The target is Pentatricopeptide repeat domain-containing protein 1, from asterids.

Here is the target sequence: MIVRNRWHDRPFFRLLLFGRLHSSVQDSSDLTKRVCKIMMSCPKTRLDTVLDQSGIRVSEEVVEKVLERFENAGMLAHRFFEWAGKQRNYEHTVRAYHTMIESMAKIRQYEIMWDLVNAMRGKGMLNIETFLHHHEEVRAGTEGG

And here is our starting minibinder: MSEAERIKEEIREAVKDVTDIKAAFDAIRRVLTKHGISFAELFTKYGMADFMQELPEEVEKRQ

Every structure and every effect on binding that follows is a computer prediction, not a measurement.

Consider F39A, in the binder's third helix. Relative to the starting design, our incumbent, predicted affinity is sharply lowered. F39 rests its ring against the target's A105, Y110 and M113, while its backbone hydrogen-bonds to the target's E102. With alanine there, the binder can no longer be placed reliably. Alanine still has a backbone to offer, so the likely problem is the missing ring, which covers a hydrophobic patch that a methyl group cannot. We keep F39.

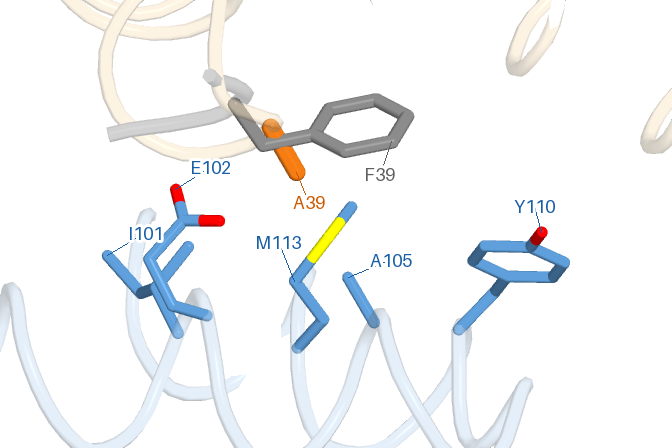
F39A is overlaid on the earlier pose near target A105, Y110 and M113, with the old side chain gray, the new one orange and target residues blue. The close-ups each come from a single predicted structure, whose polar contacts are dashed; the text follows the consensus of the predictions, so the two can differ.

Modeling suggests that, upon M52V in the fourth helix, the binder gains affinity. Methionine lies against the target's W114, and so does valine, but the binder shifts and its Q53 now meets that tryptophan too. Perhaps the shorter, stiffer side chain lets the helix settle more snugly around the ring. This mutant becomes the incumbent, and we carry V52 forward.

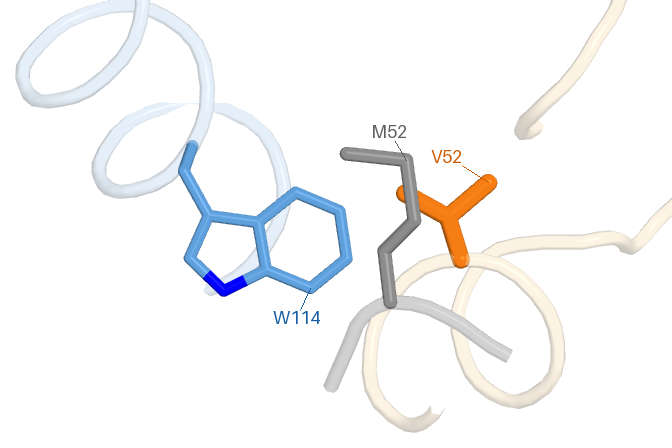
M52V is shown beside target W114.

Per the model, T44Q in the third helix probably leaves recognition of the target intact. Threonine touches the target's H98. Glutamine keeps that contact, reaches the target's L126, and adds hydrogen bonds to H98 and the backbone of target M125. Why no gain? One possibility is that the new bonds only repay the cost of shedding water and immobilizing a flexible side chain. The incumbent keeps T44.

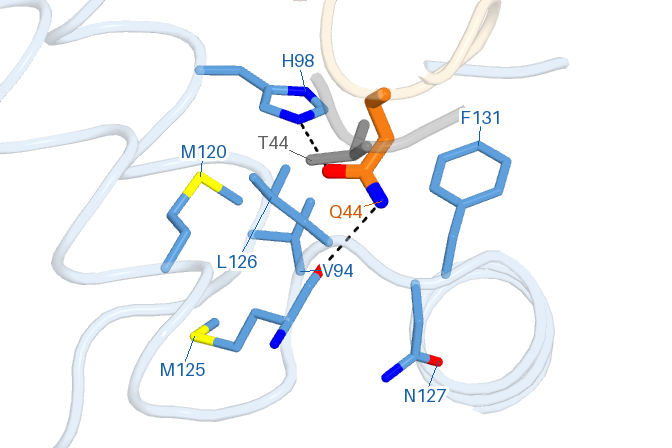
T44Q is shown with target residues including H98, M125 and L126.

The binder is altered by A49E, in the fourth helix. Its predicted grip is thereby greatly loosened. Alanine sits just within reach of the target's W114, V117, R121 and L126. With glutamate, the binder moves, and of those contacts only a glancing one with R121 remains. You might expect a salt bridge to that arginine, but none appears, and the otherwise hydrophobic surroundings probably suit a charge poorly. The mutation is dropped.

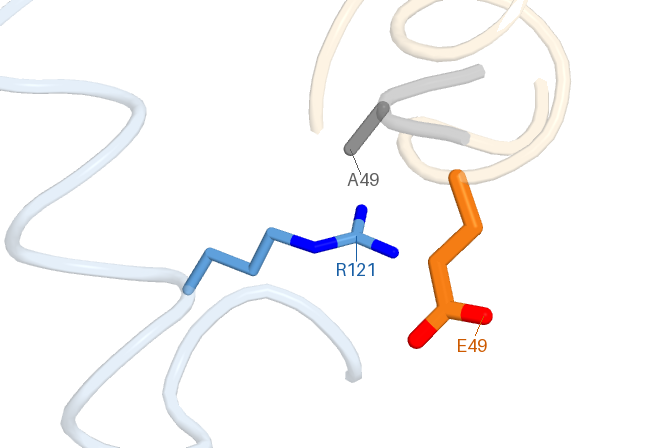
A49E is shown near target R121, with the old binder overlaid on the new pose.

Consider K22R, D26L, A40Q and D50K together. Predicted affinity falls far below the incumbent's, and no dependable binding mode emerges. In the incumbent, K22 lies along the target's R108 and Y110, while D26 forms a salt bridge with the former and a hydrogen bond with the latter. Binder A40 meets the target's H98 and E102, and binder D50 pairs with the target's R121. So we have taken the acidic partners from both arginines and offered R121 a like charge. That is a plausible cause, though we cannot separate the four mutations, and we keep none.

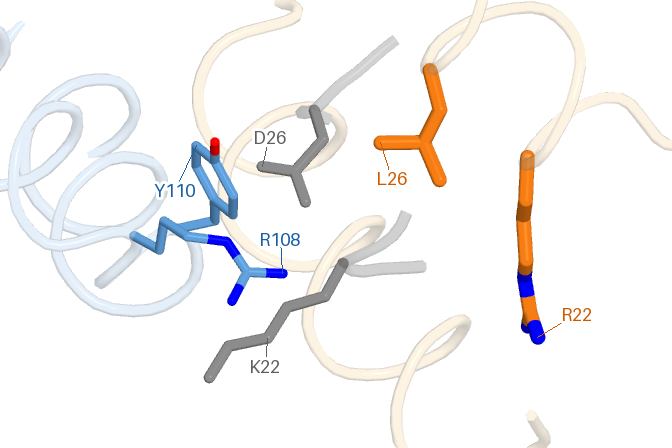
K22R and D26L are overlaid on the earlier pose beside target R108 and Y110.

Modeling suggests that, with S2N, F25Y, D26V and K45R, the binder loses much of its affinity. Its position on the target becomes uncertain. In the incumbent, S2 has no lasting contact and K45 only grazes the target's E129, so suspicion falls on the second helix. There, tyrosine adds a hydroxyl to a ring that nestles against the target's Y110 and M113, and valine cannot make the polar bonds of D26. Either could matter, and the incumbent stands.

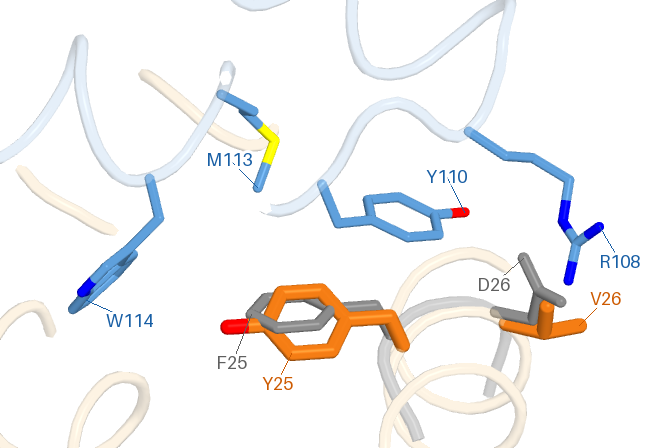
F25Y and D26V are overlaid on the earlier pose near target R108, Y110, M113 and W114.

Per the model, S38T, in the loop before the third helix, probably leaves recognition about the same. Serine hydrogen-bonds to the target's E102, whereas threonine simply leans on it. The binder shifts, and the backbone bond from its A40 to E102 disappears as well. These losses do not explain the even result. With nothing gained, we stay with serine.

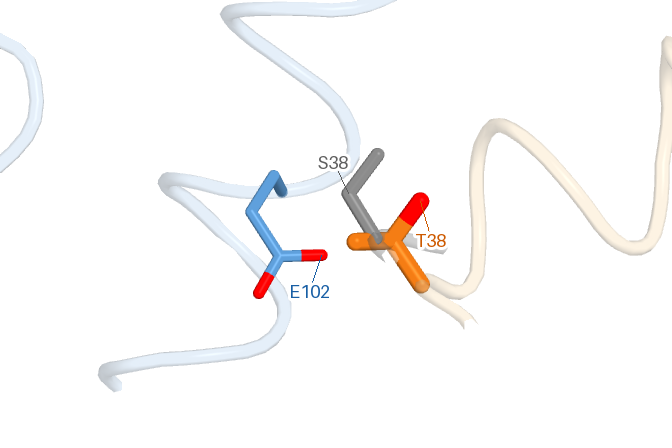
S38T is shown beside target E102.

The binder is altered by A4K, D20E, R29G and V59A. Its computed grip is much looser. Of these positions, only R29, in the second helix, steadily engages the target, hydrogen-bonding to the backbone of A105. Glycine loses that bond, the pose changes, and binder D50 parts from target R121. Glycine may also destabilize the helix, though the other mutations could contribute. We set all four aside.

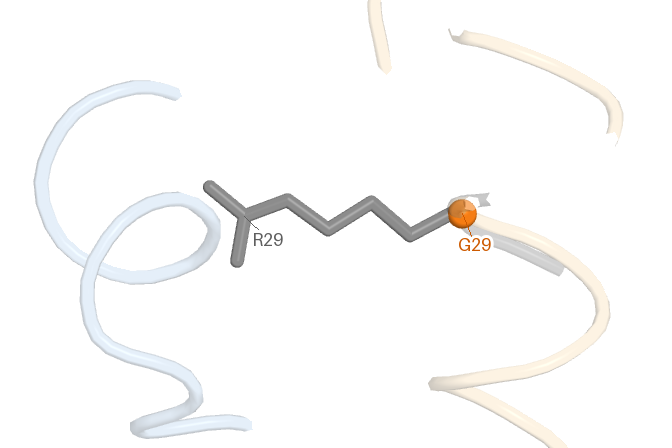
R29G is shown with the old binder overlaid on the new pose.

Now consider R29Q, F43N, T44E and A49S. Relative to the incumbent, expected affinity is drastically lowered, and the model finds no convincing placement. Notice the incumbent's F43, in the third helix, which sits against the target's M113, W114 and V117. Asparagine there and serine at binder position 49 would both present polar groups to a greasy surface. That mismatch may be the trouble, although the contacts of binder R29 and T44 are at stake too. Nothing carries forward.

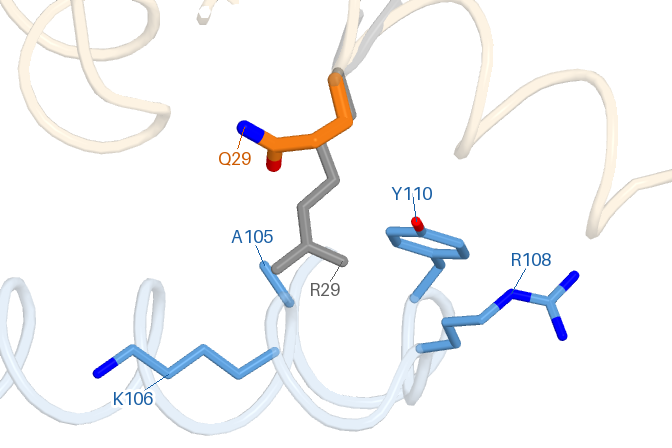
R29Q is overlaid on the earlier pose near target A105, K106, R108 and Y110.

Modeling suggests that, upon S2K, A4Q, D26Q and T44Q, the binder suffers a large loss of affinity. It has no well-defined bound position. We can reason a little further here: T44Q alone is neutral, and binder positions 2 and 4 make no persistent contact. That leaves D26Q as the leading suspect, though an unproven one, since a neutral amide cannot form a salt bridge with the target's R108. The incumbent remains.

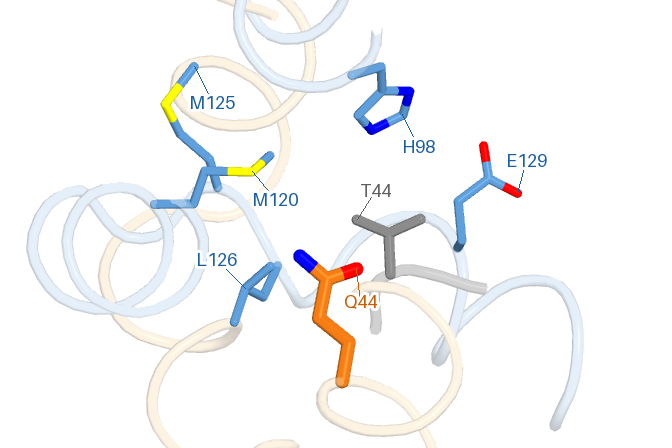
T44Q is overlaid on the earlier pose near target H98, M125 and L126.

Per the model, F43V probably impairs recognition severely. Phenylalanine spans the target's M113, W114 and V117, but valine retains only V117. The effect spreads as the binder shifts: its F39 leaves target Y110, and its A40 loses the backbone bond to target E102. Being hydrophobic is apparently not enough at this position, which also seems to need the reach of the ring. We keep F43.

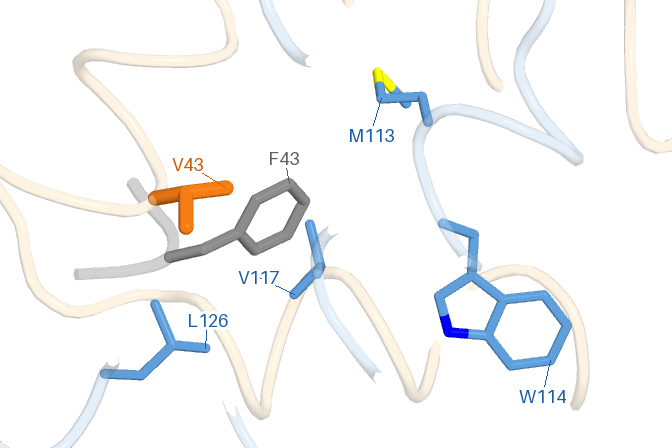
F43V is shown with target M113, W114, V117 and L126.

The binder is altered by F39D, T44E, D50E and V52L. Its predicted hold weakens dramatically, leaving no trustworthy pose. D50E preserves the charge facing target R121, and V52L keeps a hydrophobic group for target W114. T44E adds an acid near target H98, and F39D puts one where a ring covered hydrophobic surface. Given what we saw with F39A, losing that ring could be sufficient, but this mutant does not isolate it. We discard the set.

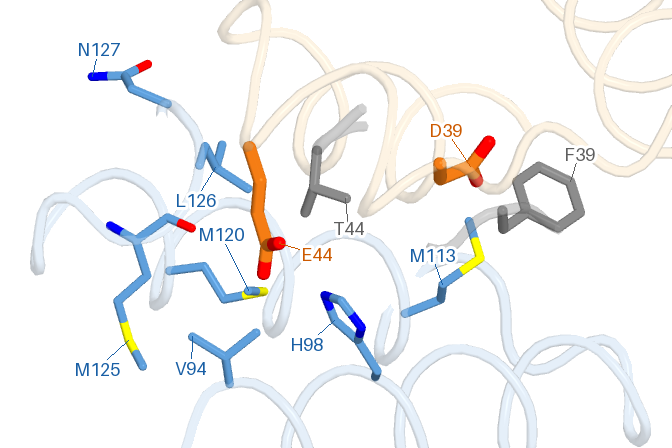
F39D and T44E are overlaid on the earlier pose among target residues including H98 and M113.

Consider R29A on its own. Predicted affinity is lowered, though less steeply than in the mutant containing R29G. Alanine cannot reach the backbone of the target's A105 and merely brushes its Y110. The binder moves, and its A40 loses the backbone bond to target E102. The long arginine may therefore act as a tether that helps orient the binder, and it stays.

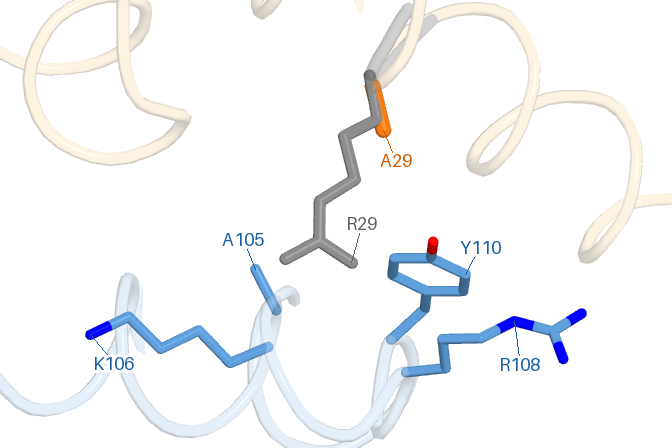
R29A is shown with target A105, K106, R108 and Y110.

Modeling suggests that, with S2F, E3D, F25M and F43K, the binder loses a great deal of affinity. It cannot be docked with any certainty. Binder positions 2 and 3 have no stable contacts to lose, but the other mutations remove rings that both touch the target's M113, and lysine brings a charge toward the target's W114 and V117. Burying an unpaired charge is costly, which may explain part of the result. The incumbent is unchanged.

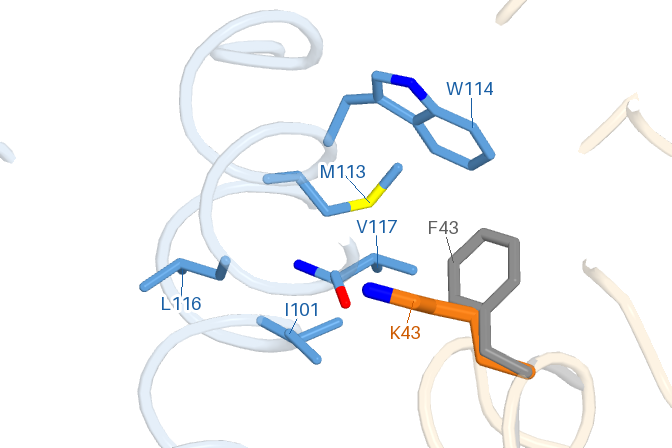
F43K is overlaid on the earlier pose near target M113, W114 and V117.

Per the model, combining S38Y, F43Y, D50N and V52I probably does serious harm to recognition. No clear arrangement of the complex emerges. Tyrosine could crowd the target's E102 where serine fits, F43Y adds a hydroxyl on the hydrophobic face, and asparagine gives up the charge that pairs with target R121. Isoleucine also adds bulk beside target W114. We cannot apportion the blame, and none is retained.

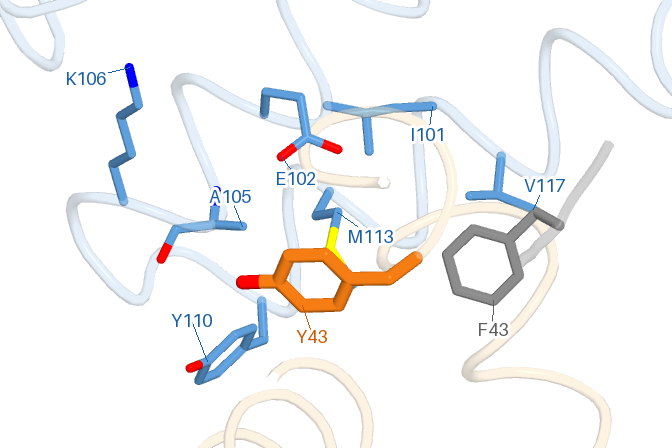
F43Y is overlaid on the earlier pose among target residues including I101, M113 and V117.

The binder is altered by A4L, D26E, F39V and F43Y. Its modeled grip is far looser, and its placement is doubtful. On paper the interface mutations look mild, since acid stays acid, hydrophobic stays hydrophobic and aromatic stays aromatic. Yet they lengthen the partner of target R108, shrink the cover over target A105 and Y110, and add a hydroxyl near target V117. Shape seems to matter along with chemical class. We keep the incumbent.

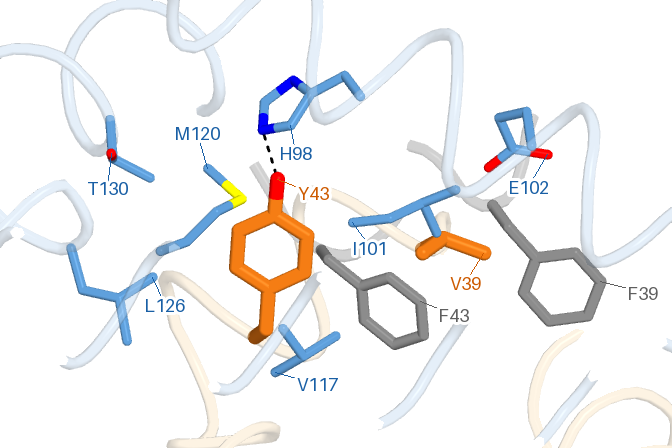
F43Y and F39V are shown with target residues including I101, E102 and V117.

Consider I21P, A40V, A49V and K61A. Relative to the incumbent, predicted affinity is raised. Binder positions 21 and 61 have no sustained target contact before or after. V40 keeps alanine's contact with target H98 and its backbone bond to target E102, and now also presses against the target's I101 and E102. V49 sits firmly against the target's W114, V117 and R121, which alanine only skims. The binder shifts, bringing the charge of its K22 near the like charge of target R108, a possible cost. The valines plausibly fill spare room, which would fit the contrast with glutamate at position 49, but neither is tested alone. All four mutations carry forward.

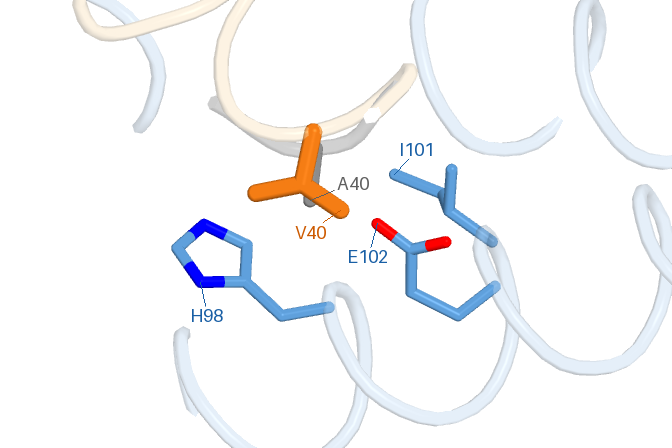
A40V is shown with target H98, I101 and E102.

That mutant is the best design overall. It carries I21P, A40V, A49V, M52V and K61A, has a confidently modeled interface, and is predicted to bind far better than the start.

Here is its sequence: MSEAERIKEEIREAVKDVTDPKAAFDAIRRVLTKHGISFVELFTKYGMVDFVQELPEEVEARQ

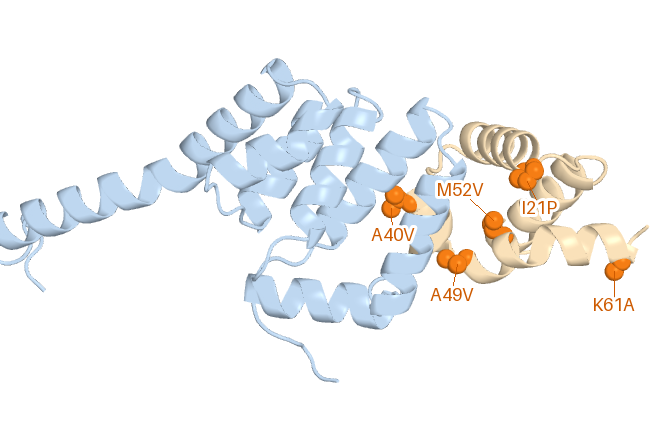
The whole final complex is shown with the target pale blue, the binder pale orange and side chains that differ from the start as orange spheres.

So what does this target want? The predictions favor a hydrophobic center, with binder phenylalanines 25, 39 and 43 covering the target's A105, Y110, M113, W114 and V117. The evidence is direct for F39 and F43, while F25 changes only alongside other positions. Around that center they favor compact hydrophobic side chains: valine at binder position 52, and probably at 40 and 49.

They also favor polar partners around the edge, with binder D26 facing target R108 and Y110, binder D50 facing target R121, and binder R29 reaching the backbone of target A105. Binder positions 38 and 44 tolerate threonine and glutamine respectively, without benefit. What the predictions advise against is shrinking the central rings, putting charged or polar groups on the hydrophobic face, shortening R29, or depriving the target's arginines of their acidic partners.